# Antibody variants against a DUF2384 domain-containing protein

Target, a DUF2384 domain-containing protein from Gammaproteobacteria: MNIGTVYKPKAPVRMSVSLLATLSLPTQPVDAHMRILAGFSSDIVARLSSEIKIDEMTICQWVGISRATYHRKIKDDKKVFSVEHSGKFYMFVKVLDTAIQLFNGDVSAVIQWLQSPARALGGERPLQMLSTPTGVEAVIDLIGQIEHGVIS

Starting Fv, numbered sequentially along each chain: VH: EVQLVESGGGLVQPGGSLRLSCAASGFILSYRAMNWVRQAPGKGLEWVGEIRSKGVGGTTHYAESVKGRFTISRDDSKNSLYLQMNSLKTEDTAVYYCARFEFGGRSGIPKPIGFDPWGQGTTVTVSS VL: DIVMTQTPLSLSVTPGQPASISCKSSQSLLYSEGITLLNWVLQKPGQSPQRLIYEVSNRDSGVPDRFSGSGSGTDFTLKISRVEAEDVGVYYCMQTLLGFTFGQGTKLEIK

Structure prediction before any mutation:
């Protein structure tokens, strides 16, 4: 990630339906677990890129898929991402979906929020936290704190 | 179009029970934090409780005056919010509103901006 | 719990004249630099509550510019520069920093 770079959707995006549903991804934990074990289709990144108007390599950077790995996977439509990458991708989409609904479908506002330092995260950006399971938990907890009106 | 419609209010005796419903349209209810707010006759607004979004665990929280007697739940398949009220007291007589918690995120800082929308309200009367 | 105290509790105003409503919180509503979590809610007669102002001074969509909010820390004011008949109702301040609590309400009436 380039220090000081602010990523924006290439065009305004307003989502009226669930991002998970749009990508044909389950919302129930057991179903999500089974889909992650099977591995996501190599085109899932391109599909997300089309929906949120963020280029594919930026999405890969955010979820921890290297350029080399990504290019190898997309050259063969029959390949799937590893369980590890599929899990990281799912958790990223889940956080996006939760935040987009709270921002009334405003994807640009969510992407801006994810890239902004948060005091509740010790000055870290929510997007940087999404690289680890505990970081994802911290971002979800932050959303919950805001929803309850207990911001400390 | 985003709407909230409450139902299930009525007359009930002290010690009785009643279940209120709030049907949501225009958004996925389980993705949002939802609240119950009540207003006793001739009095102001009083927050009753909340259920947080499913994405953050769907936990519930209550005002001290109703804790242990009221339970908030939702049914994803019906896109509906519920308030189960038990051991009702005359002090629980009120119009009950459901309300969606809303926040904005312009300039990258989340800004709680209150409740929007509110439902039309449903009246609960607890009387002998 | 954060206690919200409004004054006056009732206000009678001649049409065209200004109105001012005070709200005090038992502790600071400052969340972060430049962000104070104080809202104003209006309930017109026979209607559900509706958001009027959020974050101290931001008018919600469709709210006339004769409404203005100000304040910081623990002291806040809602002003109506020229009261109109349609402004009748009960005005509540509301905090969203620690849970959700409302002031007692200020009933605005036309003389």
């Amino acid at each position: 990630m380039n220090i000081g770079t602010v990523y924006k959707p290439k065009a305004p995006v307003r989502m009226s339906v669930s991002l998970l549903a749009t990508l044909s991804l389950p919302t129930q934990p057991v179903d999500a677990h089974m889909r992650i074990l099977a591995g996501f289709s190599s085109d899932i990144v391109a599909r997300l890129s089309s929906e949120i108007k963020i280029d594919e390599m930026t999405i890969c950077q955010w979820v921890g898929i290297s350029r080399a790995t990504y290019h190898r996977k997309i050259k063969d439509d029959k390949k799937v991402f590893s369980v590890e990458h599929s899990g990281k991708f799912y958790m990223f989409v889940k956080v996006l979906d939760t935040a987009i609904q709270l921002f009334n479908g405003d994807v640009s506002a969510v992407i801006q929020w994810l890239q902004s330092p948060a005091r509740a995260l010790g000055g870290e950006r929510p997007l940087q936290m999404l690289s680890t399971p505990t970081g994802v938990e911290a971002v979800i907890d932050l959303i919950g704190q805001i929803e309850h009106g207990v911001i400390s | 179009e985003v709407q909230l419609v409450e139902s299930g209010g009525g007359l009930v005796q002290p010690g009785g029970s009643l279940r209120l419903s709030c049907a949501a349209s225009g958004f996925i209810l389980s993705y949002r934090a939802m609240n119950w707010v009540r207003q006793a006759p001739g009095k102001g607004l009083e927050w009753v409780g909340e259920i947080r979004s499913k994405g953050v665990g769907g936990t519930t929280h209550y005002a001290e005056s109703v804790k242990g007697r009221f339970t908030i739940s939702r049914d994803d398949s019906k896109n509906s919010l519920y308030l189960q009220m038990n051991s009702l007291k005359t002090e629980d007589t009120a119009v009950y509103y459901c309300a969606r918690f809303e926040f904005g995120g312009r300039s990258g800082i989340p800004k709680p901006i209150g409740f929007d929308p509110w439902g039309q309200g449903t009246t609960v009367t607890v009387s002998s | 719990d954060i206690v919200m105290t409004q004054t006056p509790l009732s206000l009678s105003v001649t049409p065209g004249q200004p109105a001012s409503i005070s709200c005090k919180s038992s502790q600071s509503l400052l969340y972060s630099e430049g962000i104070t979590l104080l809202n104003w809610v209006l309930q017109k007669p026979g209607q559900s509550p509706q958001r009027l102002i959020y974050e101290v001074s931001n008018r919600d969509s469709g709210v006339p510019d004769r409404f203005s909010g100000s304040g910081s820390g623990t002291d806040f004011t809602l002003k109506i520069s020229r009261v109109e008949a349609e402004d009748v109702g009960v005005y509540y301040c509301m905090q969203t920093l620690l849970g959700f609590t409302f002031g007692q309400g200020t009933k605005l009436e036309i003389k």

Every structure and binding effect described here comes from computation, not experiment.

## Step 1

Problem: How does VH Ser53Lys affect predicted binding strength?

Solution: It decreases, so the starting design remains the incumbent. VH Ser53 hydrogen-bonds to target Glu147 through both backbone and side chain, whereas the variant has no reliable pose. Despite its complementary charge, lysine may be too long here.

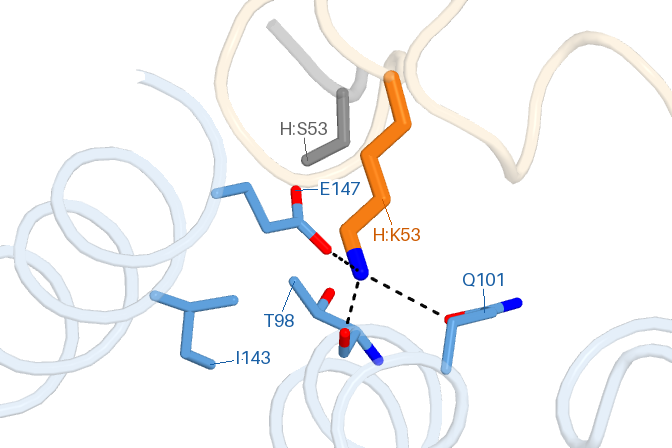
VH Ser53Lys near target Gln101 and Glu147, with the old side chain gray, the new one orange and target residues blue. The close-ups each come from a single predicted structure, whose polar contacts are dashed; some don't hold up in repeat predictions, and the text doesn't count them.

## Step 2

Problem: Is VL Tyr31Ile predicted to be deleterious to binding?

Solution: Yes, deleterious. The tyrosine rests against target Ile151, and the variant cannot be placed confidently. A branched aliphatic group may substitute poorly for the flat ring.

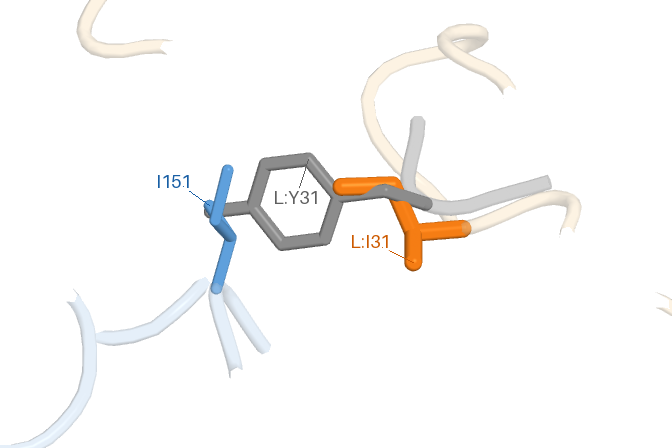
VL Tyr31Ile beside target Ile151.

## Step 3

Problem: Is modelled binding preserved, improved or reduced following VH Gly108Asp and Pro110Gly?

Solution: Reduced. In the incumbent, VH Gly108 grazes target Gln112, Trp113 and Ser116, while VH Pro110 lies against target Trp113 and Ile146. The variant's pose is uncertain; added charge, lost proline packing or both could be responsible.

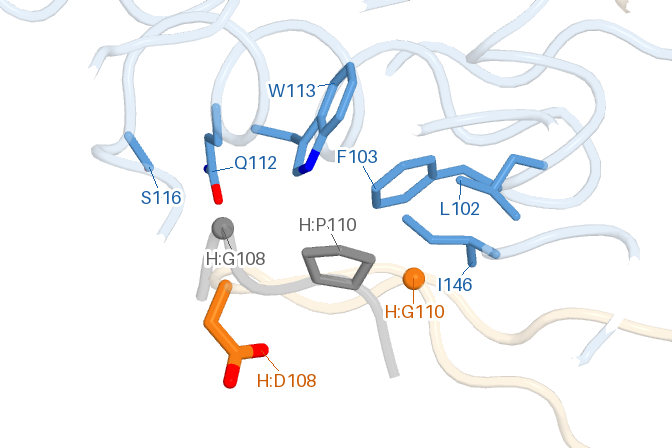
VH Gly108Asp and Pro110Gly near target Gln112, Trp113, Ser116 and Ile146.

## Step 4

Problem: Should VH Pro110Thr be considered a predicted downgrade from the incumbent?

Solution: Yes, a downgrade. No dependable pose emerges. Proline's rigid, nonpolar ring probably suits target Trp113 and Ile146 better than the more polar threonine does.

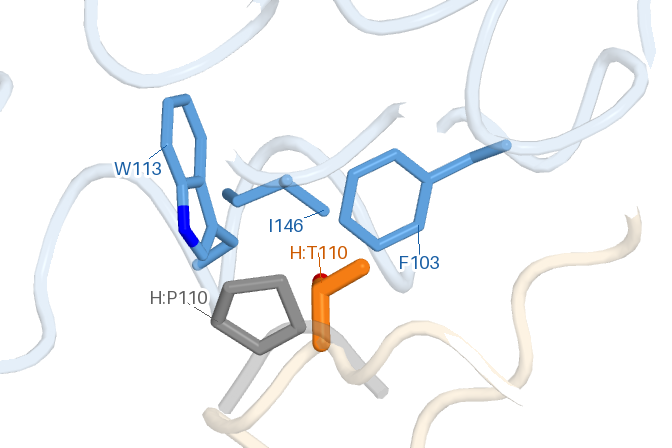
VH Pro110Thr near target Phe103, Trp113 and Ile146.

## Step 5

Problem: If the binder carried VH Gly55Ala, would its predicted binding get stronger?

Solution: No, it would weaken. The glycine just brushes target Lys94, Thr98 and Ile140, and the variant's placement is unresolved. Space may be tight, or the loop may need a backbone shape that favors glycine.

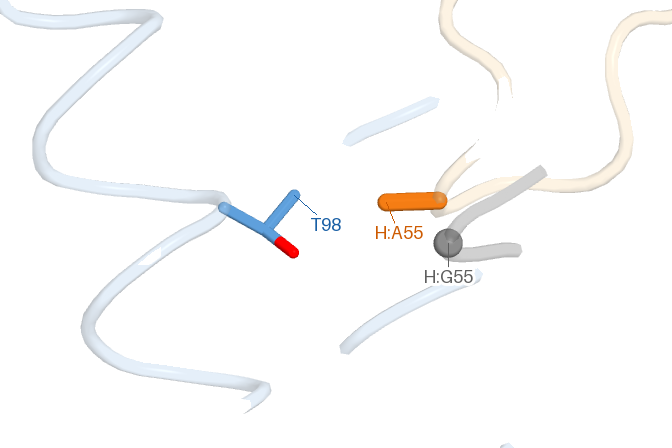
VH Gly55Ala beside target Thr98.

## Step 6

Problem: What impact do VH Val56Thr and Phe101Pro have on computed binding strength?

Solution: It decreases. VH Val56 sits against target Ile140, Ile143 and Gly144, and VH Phe101 against target Ile146 and Glu147. The variant lacks a trustworthy pose. A hydroxyl on a nonpolar patch or a proline distorting CDR-H3 could each hurt.

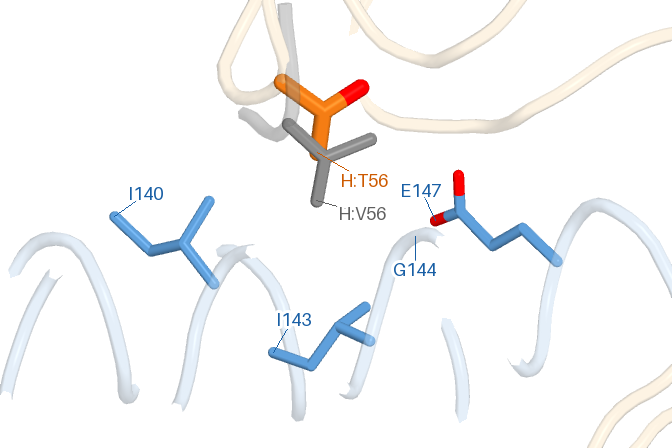
VH Val56Thr, laid onto the earlier design's pose, near target Ile140, Ile143 and Gly144.

## Step 7

Problem: Is VH Tyr31Glu expected to harm binding?

Solution: Yes, it is deleterious. The tyrosine hydrogen-bonds to target Ser18 and contacts target Gln101. Glutamate, which yields no reliable pose, presumably cannot cover this uncharged pair as the ring does.

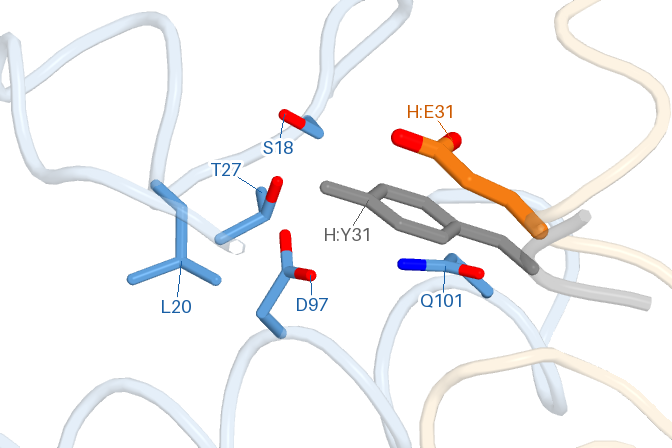
VH Tyr31Glu near target Ser18, Asp97 and Gln101.

## Step 8

Problem: Do VH Gly55Tyr and Phe101Leu together preserve, improve or reduce predicted binding?

Solution: They reduce it. One swap adds bulk near target Thr98, and the other removes a ring from target Ile146 and Glu147. The new contacts are uncertain. Step 5 casts suspicion on replacing the glycine, but this pair alone cannot assign blame.

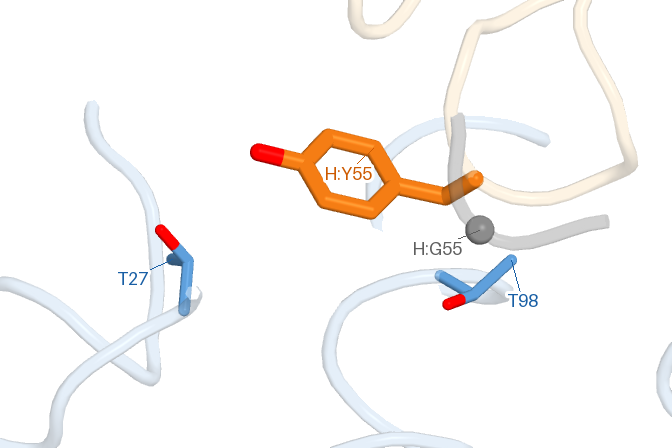
VH Gly55Tyr near target Thr27 and Thr98.

## Step 9

Problem: Does VH Arg32Gly count as a downgrade in modelled binding?

Solution: Yes, a downgrade. The arginine hydrogen-bonds to target Asn104, while the variant finds no convincing pose. Removing the side chain may cost contact surface and loosen CDR-H1.

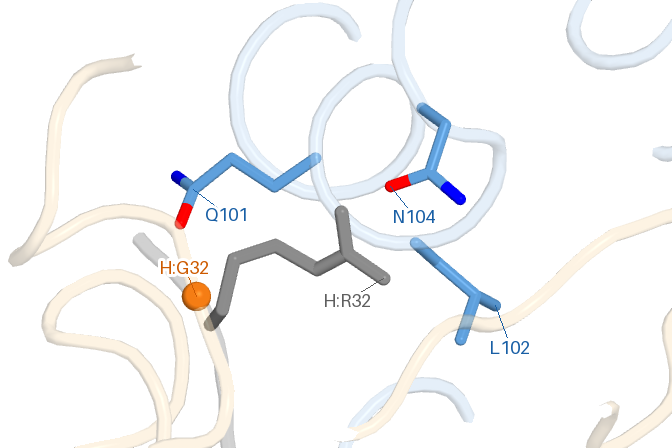
VH Arg32Gly near target Gln101, Leu102 and Asn104.

## Step 10

Problem: Would VL Tyr31Lys make predicted binding stronger?

Solution: No, it would weaken instead. As with isoleucine, the pose is unreliable. Both results suggest that target Ile151 prefers an aromatic face here.

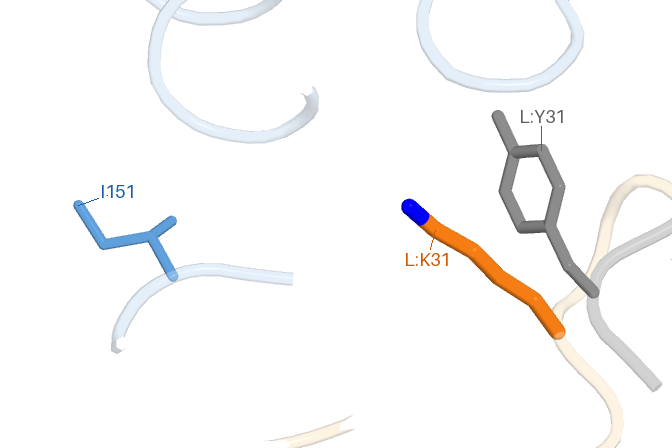
VL Tyr31Lys beside target Ile151.

## Step 11

Problem: What does VH Phe101Leu alone do to predicted binding strength?

Solution: It increases greatly, and the variant becomes the incumbent. Leucine keeps the contact with target Glu147 but not Ile146. VH Ser53 gains a hydrogen bond to target Gln101, while VH Tyr31, Arg32 and Pro112 lose interactions with target Gln101, Asn104 and Ile151, respectively. The smaller residue may let the interface settle differently, though the contacts hardly explain so large a gain. This result also implicates VH Gly55Tyr in step 8.

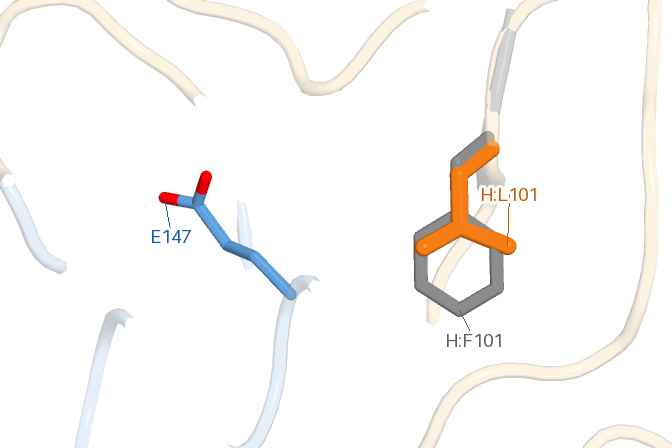
VH Phe101Leu beside target Glu147, with the old binder laid onto the new pose.

## Step 12

Problem: Is VL Leu98Lys deleterious to computed binding?

Solution: No, it is advantageous and is carried forward. The incumbent's leucine only skims target Val150, and lysine makes no persistent contact. Elsewhere, VL Glu86 gains packing against target Tyr7. Lysine may better suit an exposed position, but the local contacts do not explain the gain.

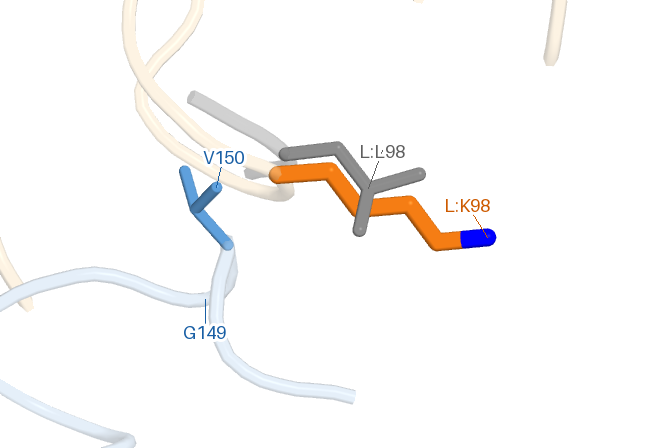
VL Leu98Lys near target Gly149 and Val150.

## Step 13

Problem: Is predicted binding preserved, improved or reduced following VH Phe27Tyr?

Solution: Sharply reduced. Phenylalanine lightly touches target Met15, while tyrosine holds no stable contact. VL Leu97 and Lys98 gain contacts with target Val150, but VH Val56 loses target Glu147. The added hydroxyl might disturb the packing of CDR-H1, although the size of the drop remains unexplained.

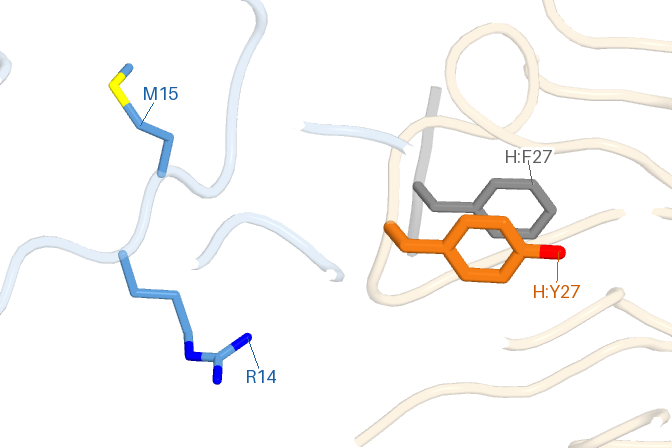
VH Phe27Tyr near target Arg14 and Met15.

## Step 14

Problem: Is VL Phe100Tyr a predicted downgrade from the incumbent?

Solution: Yes, a downgrade. Packing against target His148 gives way to hydrogen bonding with the backbone of target Glu147 and His148, and VL Glu86 loses target Tyr7. The new bonds may not repay the cost of stripping water from the hydroxyl.

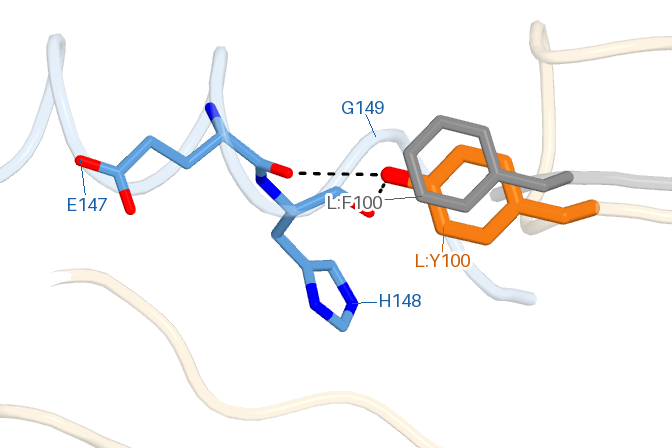
VL Phe100Tyr near target Glu147, His148 and Gly149.

## Step 15

Problem: If the binder carried VH Arg52Leu and Gly105Tyr, would modelled binding get stronger?

Solution: Yes, and both swaps join the incumbent. VH Leu52 gives up arginine's hydrogen bond to the target Gly144 backbone, but extends the packing from target Gly144 and Glu147 to His148. Where glycine had no lasting contact, VH Tyr105 lies against target Phe103 and Ala109 and hydrogen-bonds to target Asp106. VL Tyr31 also regains target Ile151. Broader packing plausibly helps, but neither swap can be credited alone.

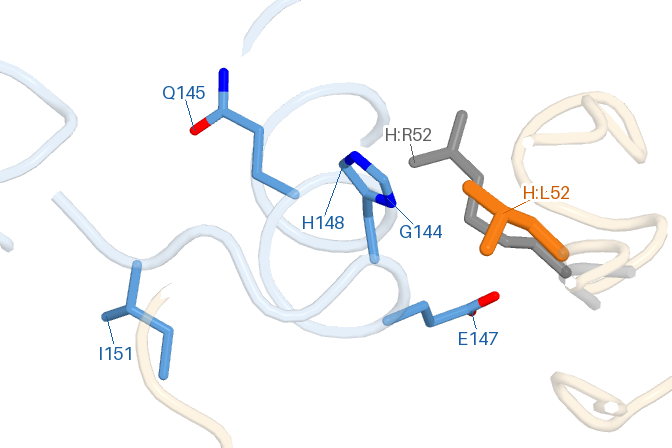
VH Arg52Leu near target Gly144, Glu147 and His148.

## Step 16

Problem: How does VH Leu52Tyr change predicted binding strength?

Solution: It decreases, so leucine stays. Tyrosine retains target His148 but loses Gly144 and Glu147. Hydrogen bonds from VH His61 to target His148 and from VL Gly99 to target Gly149 disappear, as does VL Tyr31's contact with target Ile151. The bulky ring may displace this target segment.

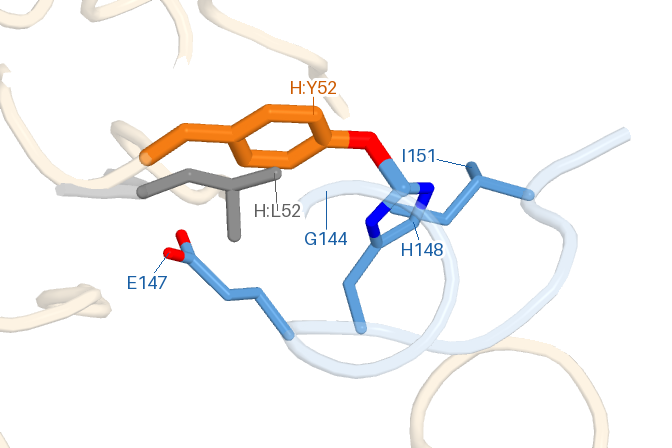
VH Leu52Tyr near target Gly144, Glu147, His148 and Ile151.

## Step 17

Problem: Is VH Leu101Asn predicted to be deleterious to binding?

Solution: No, it is about neutral, and the incumbent stands. Packing against target Glu147 becomes a hydrogen bond to its backbone, and VH Pro110 gains contact with target Ile146. Leucine and asparagine are similar in size, suggesting that fit matters more than polarity here.

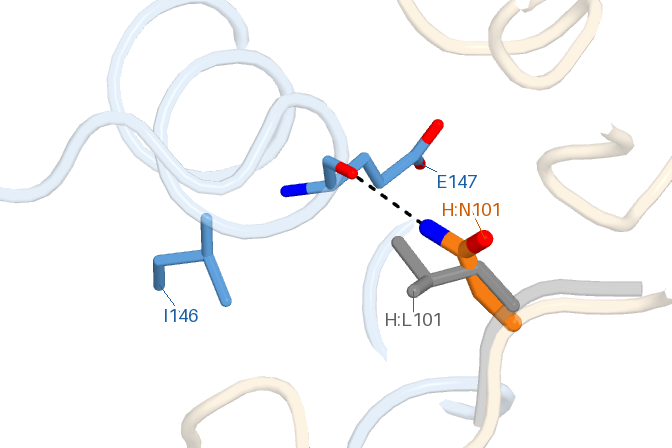
VH Leu101Asn near target Ile146 and Glu147.

## The best design and what the target favors

The overall best comes from step 15. It carries VH Arg52Leu, Phe101Leu and Gly105Tyr with VL Leu98Lys, and is predicted to bind far better than the start.

Final sequence: VH: EVQLVESGGGLVQPGGSLRLSCAASGFILSYRAMNWVRQAPGKGLEWVGEILSKGVGGTTHYAESVKGRFTISRDDSKNSLYLQMNSLKTEDTAVYYCARLEFGYRSGIPKPIGFDPWGQGTTVTVSS VL: DIVMTQTPLSLSVTPGQPASISCKSSQSLLYSEGITLLNWVLQKPGQSPQRLIYEVSNRDSGVPDRFSGSGSGTDFTLKISRVEAEDVGVYYCMQTLKGFTFGQGTKLEIK

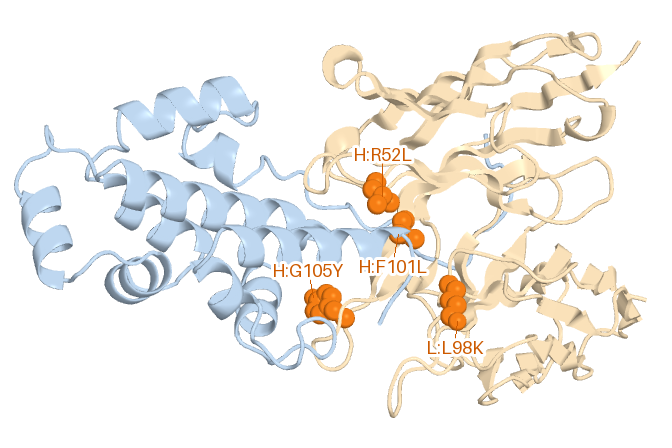
The final complex, with the target pale blue, the binder pale orange and side chains that differ from the start as orange spheres.

The predictions favor an interface centered on target Glu147 and His148. VH Ser53 hydrogen-bonds to the former, and VH Glu50 and His61 to the latter. Medium-sized side chains fit alongside: leucine at VH 52, and leucine or asparagine at VH 101. The backbones of VL Lys98 and Gly99 hold neighboring target Gly149.

Nonpolar and aromatic groups suit the surrounding patches. VH Val56 covers target Ile140 and Ile143, while VH Phe103, Tyr105 and Pro110 together cover target Leu102, Phe103, Ala109 and Trp113. Tyrosine is favored at VH 31 against target Ser18 and at VL 31 against target Ile151. In the final model, the VL framework also surrounds target Tyr7 and VL Asp60 forms a salt bridge with target Lys8, though no swap tests these contacts directly.

The predictions argue against enlarging VH Ser53 or Gly55, removing the VH Arg32 side chain, or replacing VH Pro110. They also disfavor the aromatic rings tried at VH 52 and 101, and an added hydroxyl on VL Phe100 or, especially, VH Phe27.